Reading mutations in a nanobody against an N-acetyltransferase

The target is an N-acetyltransferase from Ligilactobacillus murinus.

Target sequence: MCKWGIVYRDTNKFTGTISLMDLTAFSAELGYVINRNFWGQGLVPEAARALLALAFDELNLAQVHAVHATKNPNSGRVLEKIGMRPVGIFPNYITHNFSPTDVKIWVITREQYLANKHQK

Starting nanobody, numbered sequentially along the chain: EVQLVESGGRLVRTGGSLRLSCAASGDIFGIFIMGWFRQAPGKEREVVAEIFVLVDISWHADFVKGRFTISRDNAKNTVYLQMNSLKPEDTAVYYCAAQLLGGRGDDRYHWGQGTQVTVSS

The predicted pose of the binder on its target:
Amino acid sequence: MCKWGIVYRDTNKFTGTISLMDLTAFSAELGYVINRNFWGQGLVPEAARALLALAFDELNLAQVHAVHATKNPNSGRVLEKIGMRPVGIFPNYITHNFSPTDVKIWVITREQYLANKHQK
Amino acid sequence: EVQLVESGGRLVRTGGSLRLSCAASGDIFGIFIMGWFRQAPGKEREVVAEIFVLVDISWHADFVKGRFTISRDNAKNTVYLQMNSLKPEDTAVYYCAAQLLGGRGDDRYHWGQGTQVTVSS
Repeated sequence: MCKWGIVYRDTNKFTGTISLMDLTAFSAELGYVINRNFWGQGLVPEAARALLALAFDELNLAQVHAVHATKNPNSGRVLEKIGMRPVGIFPNYITHNFSPTDVKIWVITREQYLANKHQK
Repeated sequence: EVQLVESGGRLVRTGGSLRLSCAASGDIFGIFIMGWFRQAPGKEREVVAEIFVLVDISWHADFVKGRFTISRDNAKNTVYLQMNSLKPEDTAVYYCAAQLLGGRGDDRYHWGQGTQVTVSS
């Protein structure tokens, strides 16, 4: 697991973390936690784009995916903003130490990342 | 427990074609990605192609792009690798792989036993 702190530049205040979890030679899972007081300020998309660049440009991964509870739709909006696409909903999945919940899975492939990079 | 059974590997000439199959059985409900990896002697196992089981989203390694195509038949819980324009460099053991949602590290992947593909000059 590789984890980074997200710091709000104007105040140098720690606002949350972002990580590449379950890193292999081919893939990783993107995860983040941000303080509620900093929601909606673009901090997570900015940090997530930097991690995608690390994943694809430096680590040469084939894909990055993300998982969130369906009842937390704000996570999906962030993932869409950074160019990830939904894969599907998996009902009653148990994550470590949590009760079963419906989760939504998102993915971005290296091909998709490179195509997005060239269009902007 | 997930079981993956590959078939279709054999000897083919340069320029030839081959289709590999991988059937999944057992506790398959956690599988969200299936794919193909390969390992040549003395080399590390490398991804060839992967596909999501619920949506038509797939990706292929650059070294096989345009030549190999992954596809799926969810009714049979089977993925295929269509291999065209084969080169001697494609000689390897090809492994079917399944990624299970909720798995961590090495426990995320389940592997088949492999099928040998040999491409002669």

All structures and outcomes here are computed predictions, untested by experiment.

Trial 1. How would you rate V55L/L101M as a change to binding?

Result: Harmful, most likely. In the parent sequence, CDR2 residue Val55 rests on the target's Val87, and CDR3 residue Leu101 sits among the target's Val67, Phe90, Tyr93 and Ile105. Both replacements stay hydrophobic, so shape may matter, but the variant cannot be placed reliably on the target. Neither mutation is kept.

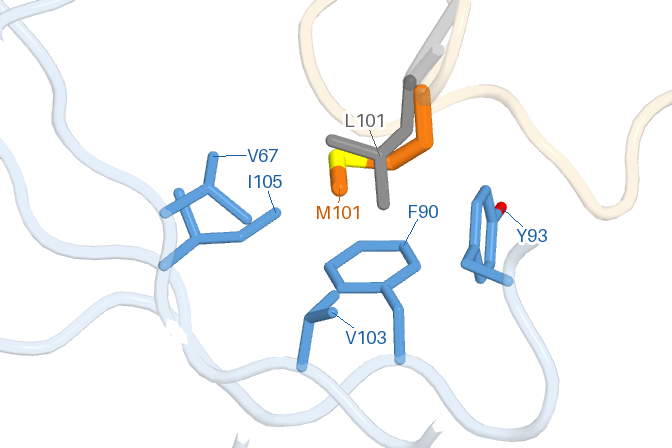
L101M laid onto the parent's pose, with the old side chain gray, the new one orange and target Val67, Phe90, Tyr93 and Ile105 blue. Only one of the repeated predictions is pictured each time, with dashes for its possible hydrogen bonds; the discussion ignores those that don't recur across predictions.

Trial 2. Is F32I/V55W likely to strengthen binding?

Result: No, it is predicted to weaken it, and the parent sequence stays. Phe32 in CDR1 lies against the target's His65, Phe90 and Ile105. Isoleucine removes its ring, while tryptophan adds bulk beside the target's Val87. Either could spoil the fit, but there is no trustworthy pose to check.

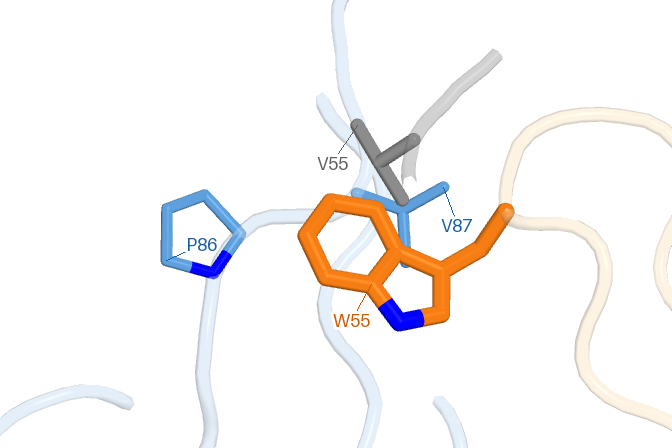
V55W beside target Pro86 and Val87.

Trial 3. Would dropping I57S/G103R mean missing a better binder?

Result: Yes, it is predicted to bind better, and it becomes the parent sequence. Ile57 in CDR2 grazes the target's Val107, whereas serine lightly meets Phe26, Ala62, Gln63 and Thr109. In CDR3, Arg103 stays near the target's Asp22, as glycine does, and brushes Ile94.

The binder shifts, bringing its Phe29 onto the target's Phe90 and Pro91 and its Ile33 onto Phe26. Its Val47 and Trp59 leave the target's Phe26 and Gln63, respectively. The new seating or the positive charge near Asp22 may help, but neither mutation can take the credit alone.

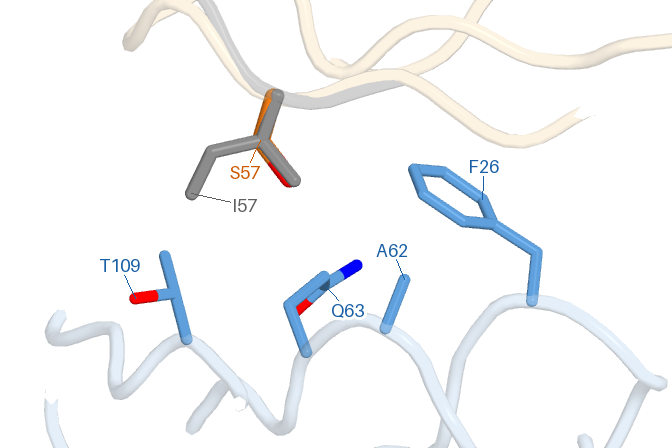
I57S, with the old binder laid onto the new pose, near target Phe26, Ala62, Gln63 and Thr109.

Trial 4. Might S57Y/G105Y be expected to bind better, or more poorly?

Result: Far poorer binding is expected, so the pair is set aside. The binder's Ser57 and Gly105 make only light contact, the latter from CDR3 to the target's Asp22. Aromatic rings may not fit at one or both sites, though the variant yields no dependable pose.

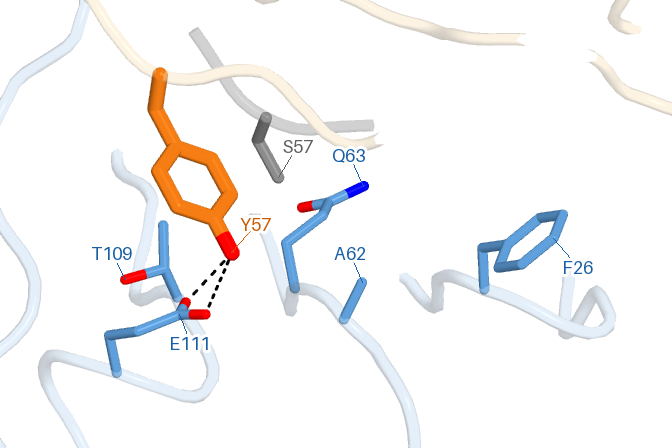
S57Y among target Phe26, Ala62, Gln63, Thr109 and Glu111.

Trial 5. Does G105K gain or lose affinity compared with the parent sequence?

Result: It loses predicted affinity, so glycine stays. Lysine skims the target's His96 instead of Asp22. The binder's Arg104 also loses its salt bridge to the target's Glu29, and its Phe52 leaves the target's Phe26. The added side chain appears to disturb its neighbours without forming a charge pair of its own.

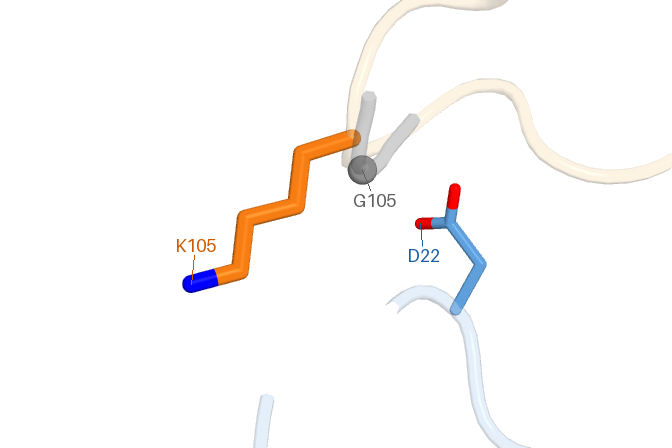
G105K with target Asp22.

Trial 6. Which binds more strongly, G102F/R108T or the parent sequence?

Result: The parent sequence is predicted to be far stronger and is retained. In its CDR3, Gly102 shares a backbone hydrogen bond with the target's His96, while Arg108 forms salt bridges to the target's Asp22 and Glu29 and a hydrogen bond to His65. Short, neutral threonine cannot supply those bridges. With the variant's placement uncertain, each mutation's share is unclear.

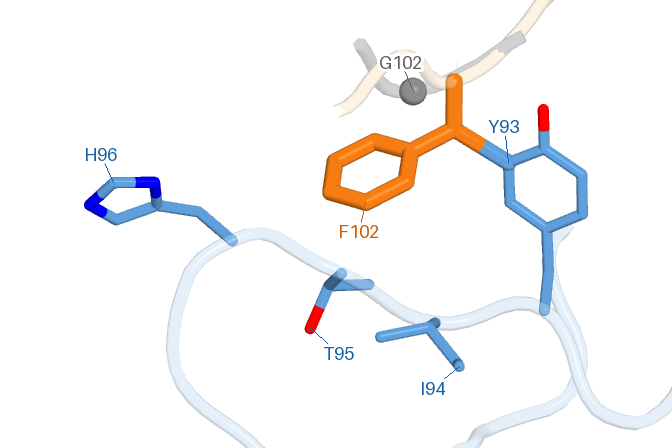
G102F beside target Tyr93, Ile94, Thr95 and His96.

Trial 7. How would you rate the effect of E50L/L54F on binding?

Result: Very harmful, by prediction, and neither mutation is kept. In CDR2, Glu50 lies against the target's Phe26, and Leu54 nestles among its Val87, Phe90 and Ile105. Leucine removes a charge, and phenylalanine may crowd a patch that is already filled. No reliable pose is available to settle the cause.

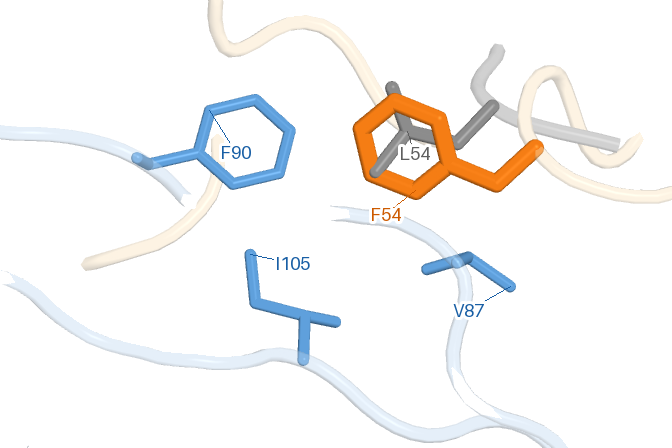
L54F against target Val87, Phe90 and Ile105.

Trial 8. Is G102F alone likely to strengthen binding?

Result: No, weaker binding is predicted, so glycine stays. The ring reaches the target's Val67, Tyr93 and Val103, but the backbone bond to His96 disappears. The binder's Gly105 gains a bond to the target's Asp22, while its Phe52 leaves the target's His65. Glycine may permit a loop shape worth more than the added packing. The loss is smaller than with G102F/R108T, suggesting that R108T adds harm there.

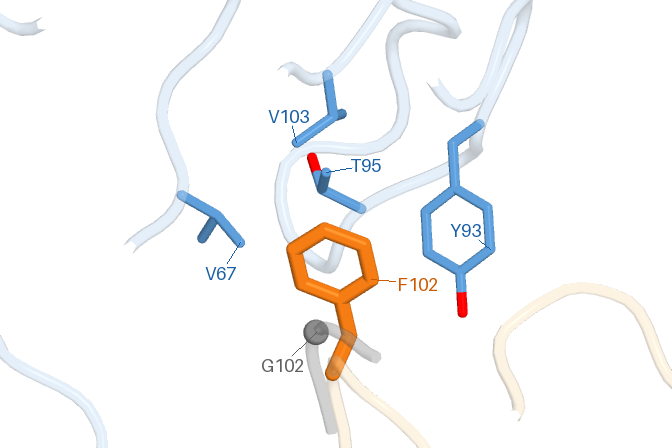
G102F among target Val67, Tyr93, Thr95 and Val103.

Trial 9. Would leaving out I33F/R108H mean missing a better binder?

Result: No, predicted binding is about the same, and the parent sequence stands. Ile33 in CDR1 contacts the target's Phe26, and phenylalanine extends this to Ser27 and His65. The binder's His108 makes no lasting contact, giving up arginine's salt bridges. Elsewhere, CDR1 gains contacts with the target's Tyr93 and sheds others. Gains there may offset the loss at 108.

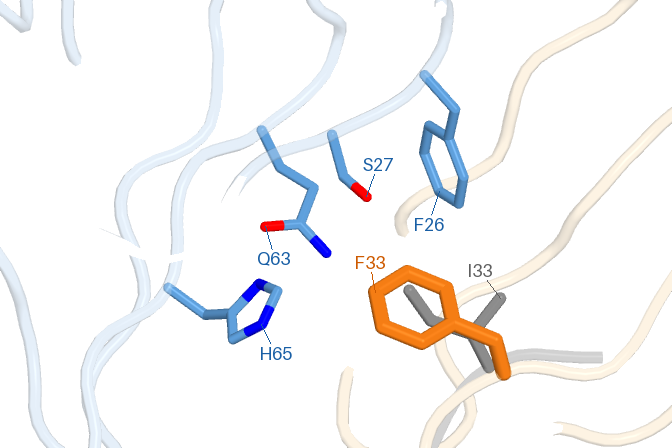
I33F near target Phe26, Ser27, Gln63 and His65.

Trial 10. Might S57M/L101G be expected to bind more tightly, or more poorly?

Result: Much poorer binding is expected, and the pair is dropped. The binder's Leu101 fits against the target's Val67, Phe90 and Tyr93, with its backbone bonded to Tyr93. Glycine removes that hydrophobic side chain and may loosen the loop. Methionine at 57 could also contribute, and the variant cannot be positioned with confidence.

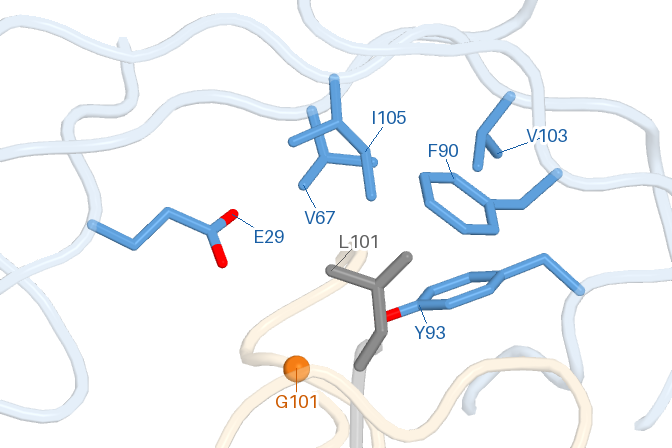
L101G with target Val67, Phe90, Tyr93 and neighbouring residues.

Trial 11. Does S57V/Q99R gain or lose affinity?

Result: It gains predicted affinity and becomes the parent sequence. Where serine only brushes the surface, Val57 settles against the target's Ala62, Gln63 and Thr109. In CDR3, Gln99 has no stable contact, while arginine just reaches the target's Asp22, Thr24 and Ser27. Snugger packing and positive charge near an acidic residue are both plausible causes.

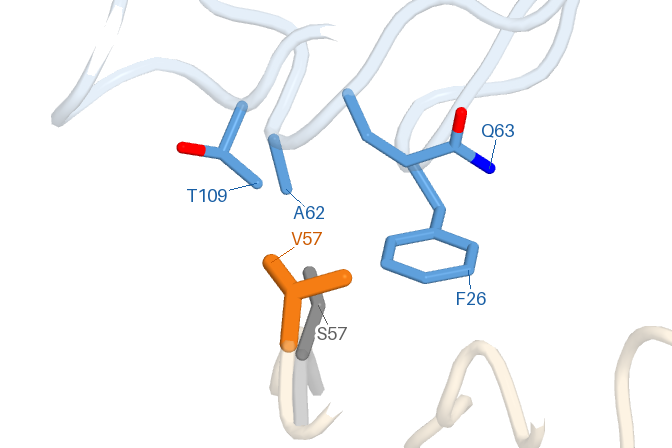
S57V among target Phe26, Ala62, Gln63 and Thr109.

Trial 12. Which binds more strongly, S58Y/W59M or the parent sequence?

Result: The parent sequence, by a wide predicted margin, so it stays. In CDR2, Ser58 grazes the target's Phe26 and Ala62, whereas tyrosine finds no steady partner. The binder's Trp59 covers the target's Ala25 and Phe26, while methionine meets Phe26, Ala62 and Gln63. Packing also rearranges elsewhere, with the binder's Ile33 leaving the target's Phe26. Tryptophan's broad ring may matter, but these mixed changes do not explain so large a drop.

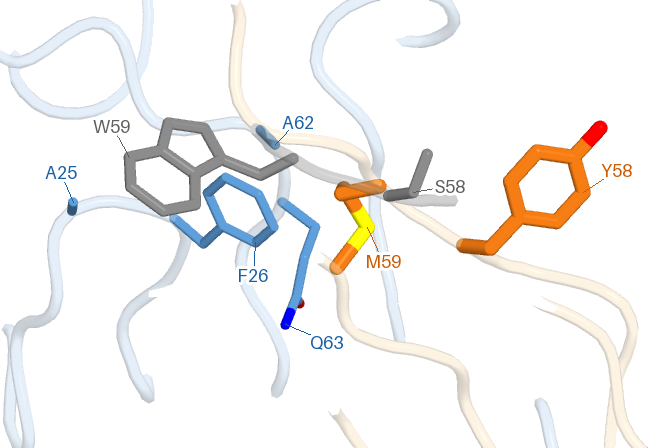
S58Y/W59M beside target Ala25, Phe26, Ala62 and Gln63.

Trial 13. How would you rate V57Y/R99T as a change to binding?

Result: Strongly harmful, the prediction says, and neither mutation is kept. Tyrosine gives up valine's packing and only skims the target's Thr109, while threonine loses arginine's charge and light contacts. The binder shifts, breaking the salt bridge from its Arg104 to the target's Asp22. Both variants carrying Tyr57 fare badly, hinting that the ring is too large, though each includes another mutation.

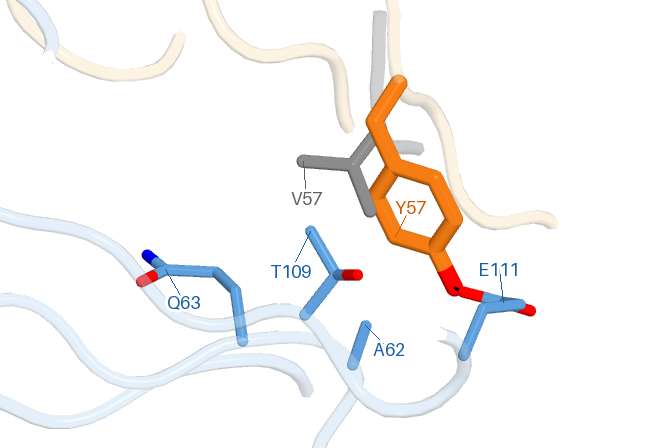
V57Y near target Ala62, Gln63, Thr109 and Glu111.

Trial 14. Is F52S likely to strengthen binding?

Result: Yes, stronger binding is predicted, and the mutation is carried forward. Phe52 in CDR2 presses against the target's Phe26, Gln63, His65, Ile105 and Val107, while serine only brushes Phe26 and Gln63. Those lost contacts do not explain a gain. Removing the ring may let the loops settle better, as the binder's Gly105 gains a backbone hydrogen bond to the target's Asp22.

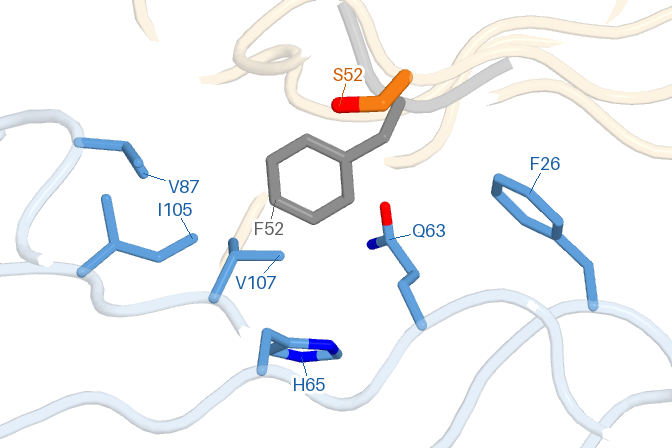
F52S among target Phe26, Gln63, His65, Val87, Ile105 and Val107.

Trial 15. Would dropping S52V/R108F mean missing a better binder?

Result: No, predicted binding declines sharply, and the parent sequence stays. The binder's Val52 sits closely against the target's Phe26 and Gln63, but its neighbours Val55 and Val57 lose some packing. Phenylalanine at 108 lies on the target's Asp22 and Thr24 without arginine's salt bridge and hydrogen bond. Covering an acidic group with a nonpolar ring may be costly, as may crowding at 52.

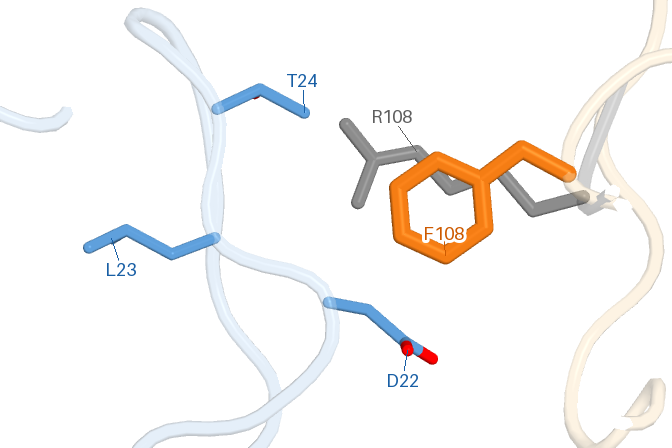
R108F beside target Asp22, Leu23 and Thr24.

The best design overall comes from trial 14 and carries F52S/I57V/Q99R/G103R relative to the start. It is predicted to bind far better than the start, with moderate confidence in its modelled interface.

Final sequence: EVQLVESGGRLVRTGGSLRLSCAASGDIFGIFIMGWFRQAPGKEREVVAEISVLVDVSWHADFVKGRFTISRDNAKNTVYLQMNSLKPEDTAVYYCAARLLGRRGDDRYHWGQGTQVTVSS

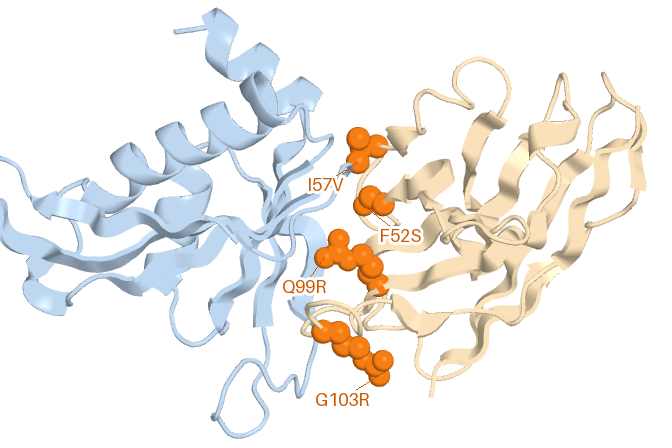
The final complex, with the target pale blue, the binder pale orange and side chains that differ from the start as orange spheres.

The predictions favor a binder that meets this target's strands and nearby aromatic residues with well-sized hydrophobic side chains. The binder's Phe32, Leu54, Val55 and Leu101 cover the target's His65, Val67, Val87, Phe90, Tyr93, Ile105 and Val107. Its Ile33, Glu50, Val57 and Trp59 surround the target's Phe26. Compact valine appears to suit 57, and serine at 52 is the only improvement tested alone.

Near the target's acidic Asp22 and Glu29, the predictions favor arginine. The binder's Arg104 and Arg108 supply salt bridges, and its Arg99 hydrogen-bonds to the target's Ser27. Glycine is preferred at binder positions 102 and 105 over the larger residues tried. On the less direct evidence of paired mutations, the predictions also disfavor tyrosine at 57, replacing Trp59 or Leu101, and removing Arg108 without compensating contacts.